Side-chain substitutions in a minibinder against an L,D-TPase catalytic domain-containing protein

The target, an L,D-TPase catalytic domain-containing protein from Methylacidiphilum: MLLKKRLQFLYPCCLIFFLFFQTHGLMAEREKNFQWLRNQTEVQISEIIVSLSEQKIYAYGTNGKLVGASIISSGKENFSTPAGEYQIIEKEKIHYSNLYGYIVDRYGNILRPGSSKERISKKWHFRGAPMPYFLRLTNSGIGFHGGPTTGRPISHGCIRLPMDFAAKLFTNTPIHTRVLVFD

The starting minibinder, 94 residues long: SFYLPEDMIDLPRAIYYLLKFAKENLKKFGITEETLKNKEKRVKIFKELIEKFYEETGDEELKKGLKTMKEILEEDPDSPVLQFLKRNMIKIVE

Backbone model:
Amino acid sequence: MLLKKRLQFLYPCCLIFFLFFQTHGLMAEREKNFQWLRNQTEVQISEIIVSLSEQKIYAYGTNGKLVGASIISSGKENFSTPAGEYQIIEKEKIHYSNLYGYIVDRYGNILRPGSSKERISKKWHFRGAPMPYFLRLTNSGIGFHGGPTTGRPISHGCIRLPMDFAAKLFTNTPIHTRVLVFD
Amino acid sequence: SFYLPEDMIDLPRAIYYLLKFAKENLKKFGITEETLKNKEKRVKIFKELIEKFYEETGDEELKKGLKTMKEILEEDPDSPVLQFLKRNMIKIVE
């Protein structure tokens, strides 16, 4: 039933328009940000590929098969996420940024966005932005985390993931997993 | 907006590793914007890259993907997969 529709999606641009009308229940979610393949549930991740040009991530399991894929938001101009070969060196369920976050008052109210390097009133303090499901790539603080994800490079260097994908990746990705980041 | 068809789910890793191999061997294979834009030269480049990387890699899962890419190249050198490879390889040389 669906195989022919999927294959036709690969060839002509006109079929994208047809798929929109014929799959309204599922294609009401055609704006999905990620896939986690159902037959790959709980497969341990052994390699992660990031495409900065596509703004996409691909996670591969120990069985050599794709487990999940998602859009990302990597570092913006002047804060570009560096291409290269990495490993996951640390995992934290919630990490707090040492550099970027919020200026808060003595009651904990957020006054504005800010940096830990700003000179501020002695009545205020810096609170780092939360980075849920943090998978660290560098000692300098670049890694994956859950957060607002648009498919465009808008971060301060980290690779942001849709929250549900970040949770799945975190759960299934051990420390030392190989990560390849391509331009 | 994101959807990866089932018949393409095994190719992204092979594509990105082939792009990495190409970047390391640009001069050896004559990879330039001009040769990539010429279909006959591009098809020859892709064939030589795929065959050479297949011989050099010890990774059996990559070999499967490279074999699939070679079959696609022989059957339809204008396929969406190979157009994607072309576009990304041009970015490497720009």

The site lay across several target strands and their adjoining loops. It offered nonpolar and aromatic side chains such as F34, I49, Y58, Y60 and F182, mixed with the acidic E47, E54 and E85. The binder met it with strand 1, helix 1 and a few residues of helices 4 and 5. All structures and binding outcomes here were computed, not measured. Each variant was made from the best design so far, called the incumbent, and compared with it.

1. K20E reversed the charge of a lysine in binder helix 1 that had formed a salt bridge with target E85 and rested against F182. In a word, the prediction was: worse. The new glutamate sat near the equally negative E85, and the binder shifted. Trading attraction for repulsion was the likely cause, and the starting design stayed in place.

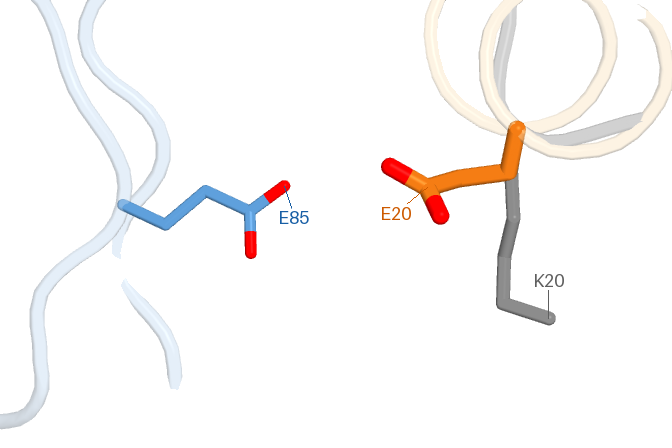
K20E near target E85, with the old binder laid onto the new pose, the old side chain in gray, the new one in orange and the target residue in blue. In every panel, a dashed line is a polar contact in that particular model; the text goes by what most predictions agree on, which may be fewer bonds.

2. E61Y put an aromatic ring in binder helix 4, where the glutamate had touched target G64. Modelled in complex with the target, the variant seemed about the same as a binder and was not kept. The tyrosine reached both G64 and K65, but the pose moved and binder Y16 lost its hydrogen bonds to target S51 and E54. Gains and losses may have cancelled.

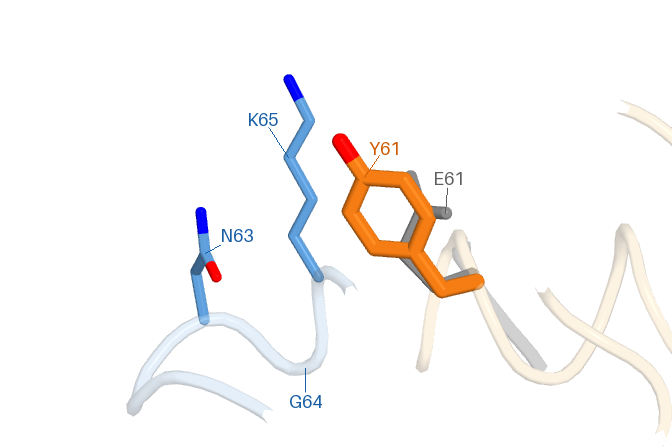
E61Y beside target N63, G64 and K65, with the old binder laid onto the new pose.

3. R13Y replaced a helix 1 arginine that had paired with target E47, lain against I49 and Y60, and made a backbone hydrogen bond to Y60. For this target, the substitution was predicted to be strongly unfavorable. The binder could not be placed reliably, so no new contacts could be read. Tyrosine lacks arginine's positive charge, which suggested that the salt bridge mattered.

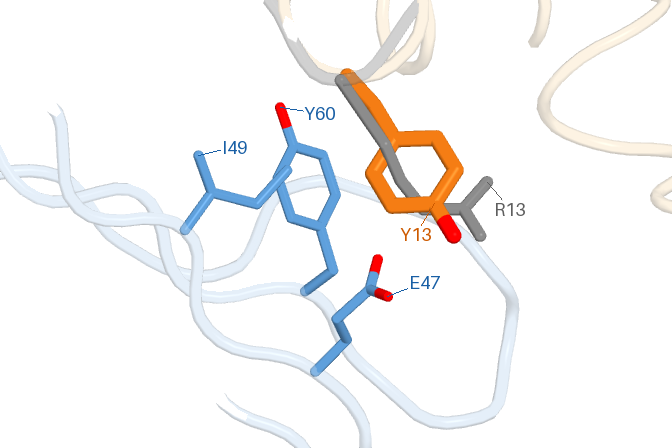
R13Y with target E47, I49 and Y60, the variant laid onto the earlier design's pose.

4. R13Q+N88E changed the same arginine along with a helix 5 asparagine that had hydrogen-bonded to target S53. Benchmarked against the incumbent, the variant ranked far lower for predicted binding. Again no trustworthy pose emerged. A neutral glutamine could not have kept the salt bridge to target E47, although its effect could not be separated from that of N88E.

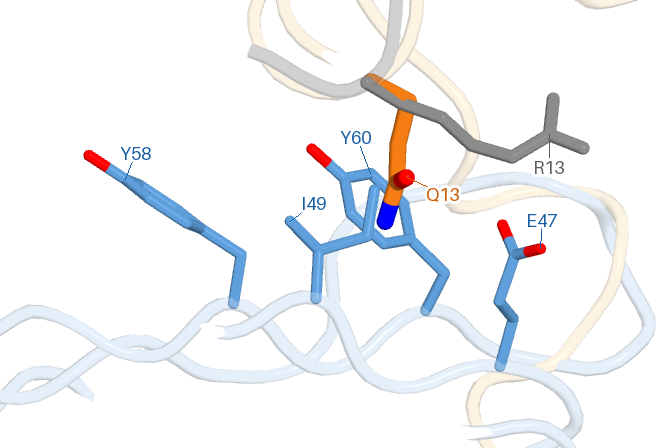
R13Q with target E47, I49, Y58 and Y60, the variant laid onto the earlier design's pose.

5. M8E placed a charge at a helix 1 methionine that had made no consistent contact with the target. As I read the prediction, it was a large loss for binding. The binder's placement became uncertain, and interface contacts did not explain why. The methionine might have supported the binder's own fold, but that remained conjecture.

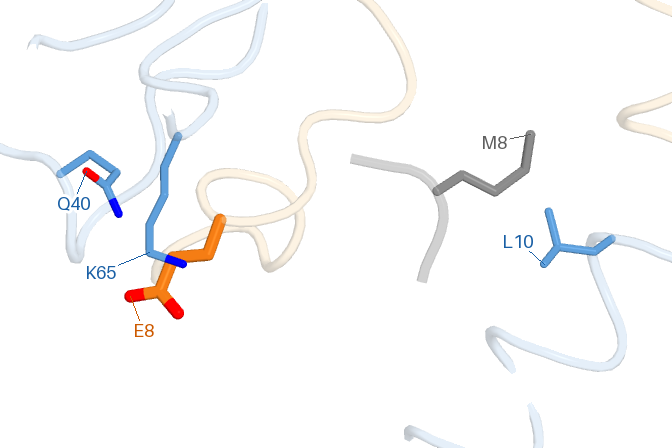
M8E with target L10, Q40 and K65, the variant laid onto the earlier design's pose.

6. Y3F+I9Q removed the hydroxyl from a strand 1 tyrosine that had grazed target F9 and Q35, and replaced a helix 1 isoleucine that had leaned on target L37 and L66. Summed up in a word, the computed result was better, and the variant became the incumbent. Binder F3 only brushed Q35, while Q9 kept the L66 contact and made a backbone hydrogen bond to target Y60. The pose shifted, and binder N88 lost its bond to target S53. Helix 1 may have been seated better, but this comparison alone could credit neither substitution.

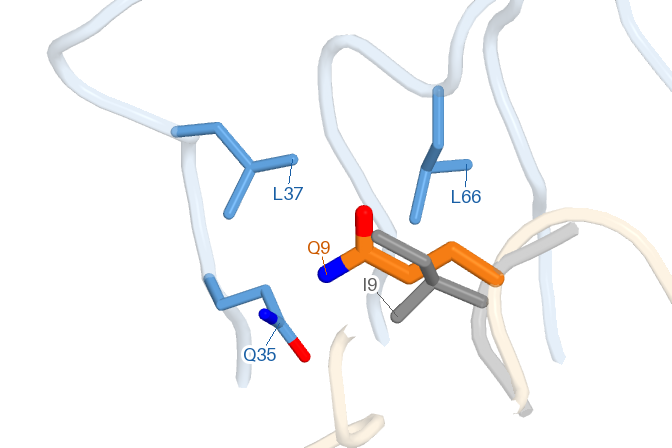
I9Q among target Q35, L37 and L66.

7. P12L exchanged a helix 1 proline, which had nestled against target Y58, for leucine. In the modelled complex, the variant appeared to be a far weaker binder. It found no dependable position on the target. Proline's compact ring can lie neatly against an aromatic face, so the larger leucine may have crowded Y58 or altered the local backbone.

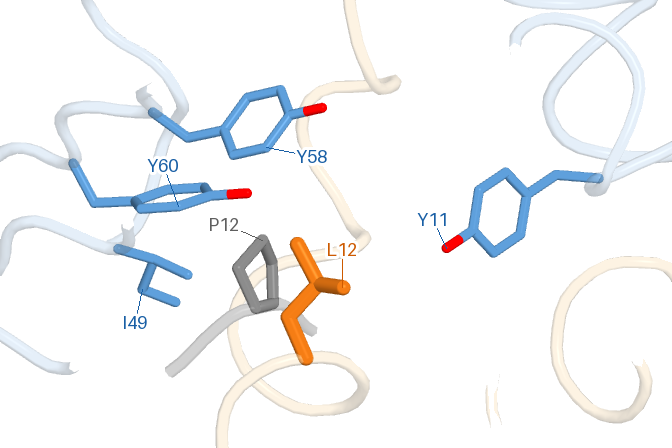
P12L with target Y11, I49, Y58 and Y60.

8. F3Y returned the hydroxyl to binder position 3, where phenylalanine had only skimmed target Q35. Against this target the computed effect was favorable, and the variant took over as incumbent. The tyrosine now lay against target F17, and binder K91 reached target D183, either of which may have helped. This design differed from the start only by I9Q, so the earlier gain could now be assigned to that substitution. A successful pair can hide an unhelpful member.

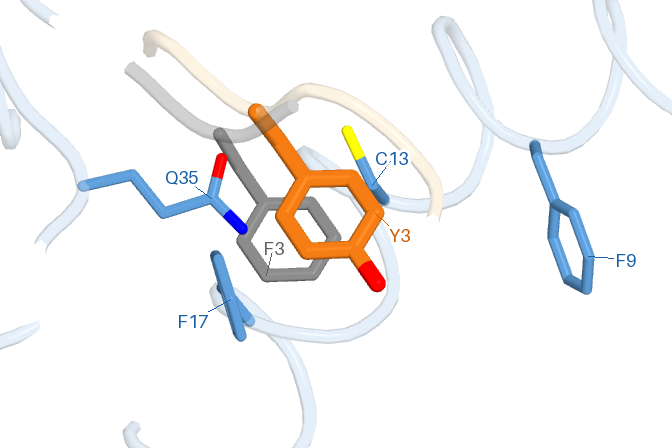
F3Y with target F9, C13, F17 and Q35.

9. F2W enlarged a strand 1 phenylalanine that had been surrounded by target N33, F34, Q35, K56, A69 and S70, its backbone hydrogen-bonded to that of K32. Set against the incumbent, the variant ranked lower for predicted binding. The pose moved, the backbone bond disappeared, and the tryptophan touched only N33 and K56. Its double ring was probably too large for the recess that phenylalanine had filled.

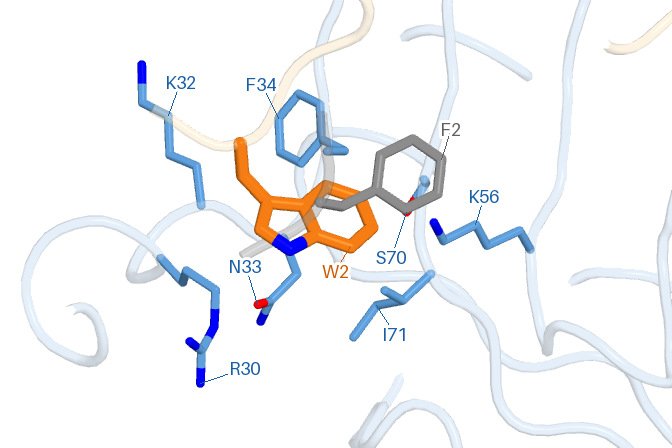
F2W with target K32, N33, F34, K56, S70 and I71.

10. F84I swapped a helix 5 aromatic ring, which had contacted target E54 and F182, for a smaller branched side chain. The way I saw it, this was a predicted gain for binding, and it was carried forward. Isoleucine kept both partners. Binder I15 now met target F182 as binder L19 left it, while binder R87 hydrogen-bonded to target S53 and binder N88 touched target D183. Less bulk may have let the neighboring residues settle against the target.

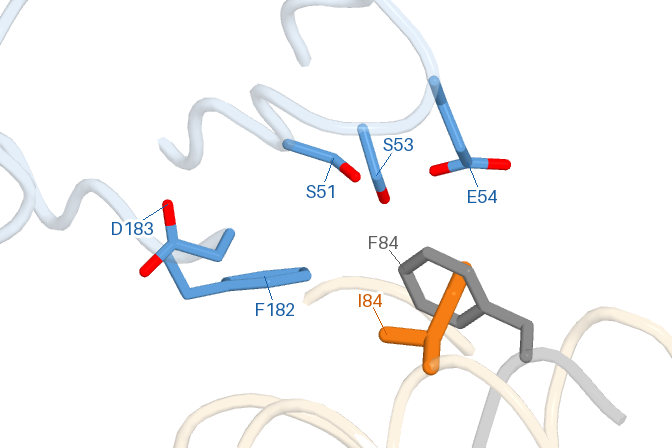
F84I with target S51, S53, E54, F182 and D183.

11. R87K kept the positive charge but shortened the helix 5 side chain that had hydrogen-bonded to target S53. One word covered the predicted effect: neutral. The lysine hardly reached S53, and binder N88 slipped off target F182. The hydrogen bond apparently contributed little, and the incumbent stood.

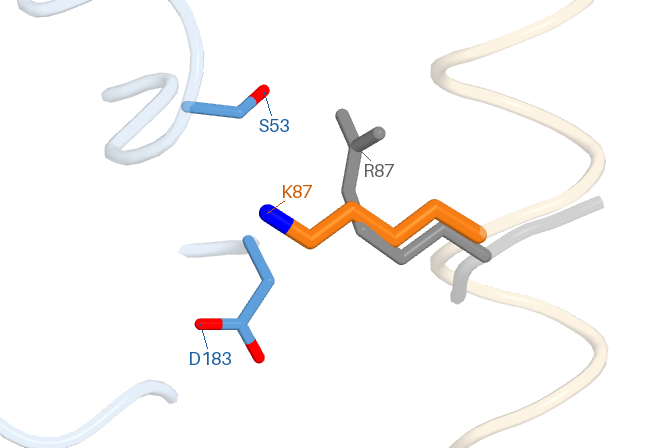
R87K near target S53 and D183.

12. R87I removed both the charge and the group that had bonded to target S53. Modelled with the target, this variant seemed no stronger or weaker as a binder, so arginine stayed. Isoleucine made no lasting target contact, while binder L19 returned to target F182. Together with the lysine result, this suggested that a visible hydrogen bond need not be an important one.

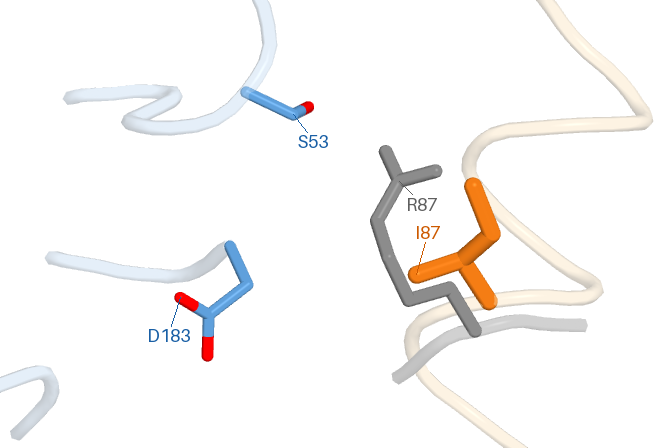
R87I near target S53 and D183.

13. L4T+Q9V altered binder L4, which had touched target Y58 and made a backbone hydrogen bond to Q35, and binder Q9, which had engaged target Y60 and L66. For this target, the pair was computed to be highly unfavorable. V9 preserved the glutamine's contacts, but T4 lost its hold, and in the shifted pose binder F2 parted from target K32, N33 and F34. The pattern pointed to a loosened strand 1, although neither substitution was tested alone.

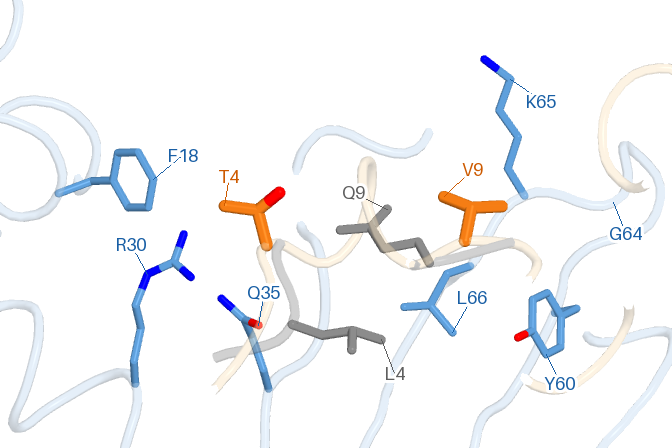
L4T+Q9V with target Q35, Y60, G64, K65 and L66.

14. Q9H replaced the binder glutamine that had rested on target L66 and made a backbone hydrogen bond to Y60. Benchmarked against the incumbent, the variant ranked about equally for predicted binding and was not adopted. Histidine kept both interactions and added target L37. The original isoleucine had also touched L37, so that contact seemed to be worth little. The backbone bond was not unique to glutamine either, leaving its advantage over isoleucine only partly explained.

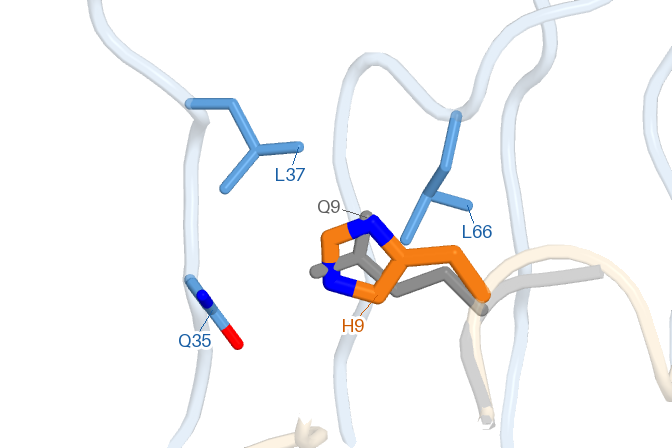
Q9H among target Q35, L37 and L66.

15. E60P+N88S changed a helix 4 glutamate with no regular target partner and the helix 5 asparagine that had touched target F182 and D183, hydrogen-bonding to the latter's backbone. To my eye, the prediction made this a non-event for binding, and the incumbent remained. Binder P60 stayed out of contact, while S88 retained F182 and the hydrogen bond. Binder K91 lost its salt bridge to D183, and F182 gained binder L19 but lost I84. Serine may have supplied enough of what asparagine had offered.

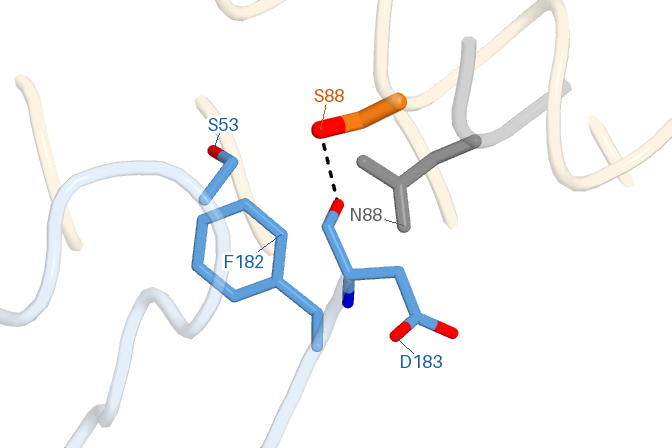
N88S with target S53, F182 and D183.

16. R13M put a long, uncharged side chain in place of the binder arginine that had paired with target E47 and lain against Y60. Put briefly, predicted binding was much worse. Methionine fitted against target I49 and Y60 but could form no salt bridge. Nonpolar contact alone was apparently insufficient, in keeping with the tyrosine and glutamine variants.

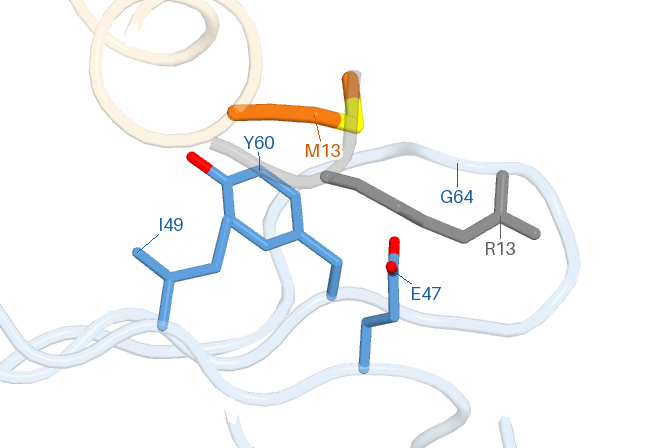
R13M with target E47, I49, Y60 and G64.

The best design overall was variant 10, which differed from the start by I9Q+F84I. It ranked far above the start for predicted binding, and its interface was modelled with confidence.

Its sequence: SFYLPEDMQDLPRAIYYLLKFAKENLKKFGITEETLKNKEKRVKIFKELIEKFYEETGDEELKKGLKTMKEILEEDPDSPVLQILKRNMIKIVE

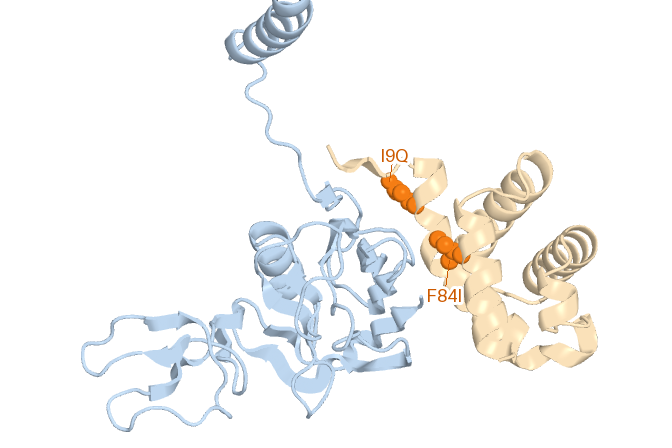
The whole final complex, with the target in pale blue, the binder in pale orange and the side chains that differ from the start as orange spheres.

The predictions favored a binder anchored through strand 1 and helix 1. In the strand, that meant phenylalanine at position 2, filling the recess around target F34 and K56, tyrosine over phenylalanine at 3, and probably leucine at 4 against target Y58. In the helix, it meant glutamine or histidine at 9 beside target L66, compact proline at 12 on target Y58, and arginine at 13 to pair with target E47. Binder Y16 and Y17 added packing around target L180 and hydrogen bonds to target E85, E47 and R178, though neither was varied. In helix 5, isoleucine was preferred to phenylalanine at 84, while position 87 tolerated change, as did 61 in helix 4.

The predictions disfavored removing the charge at binder position 13, adding bulk at 2 or 12, introducing glutamate at 8 or 20, and combining threonine at 4 with valine at 9.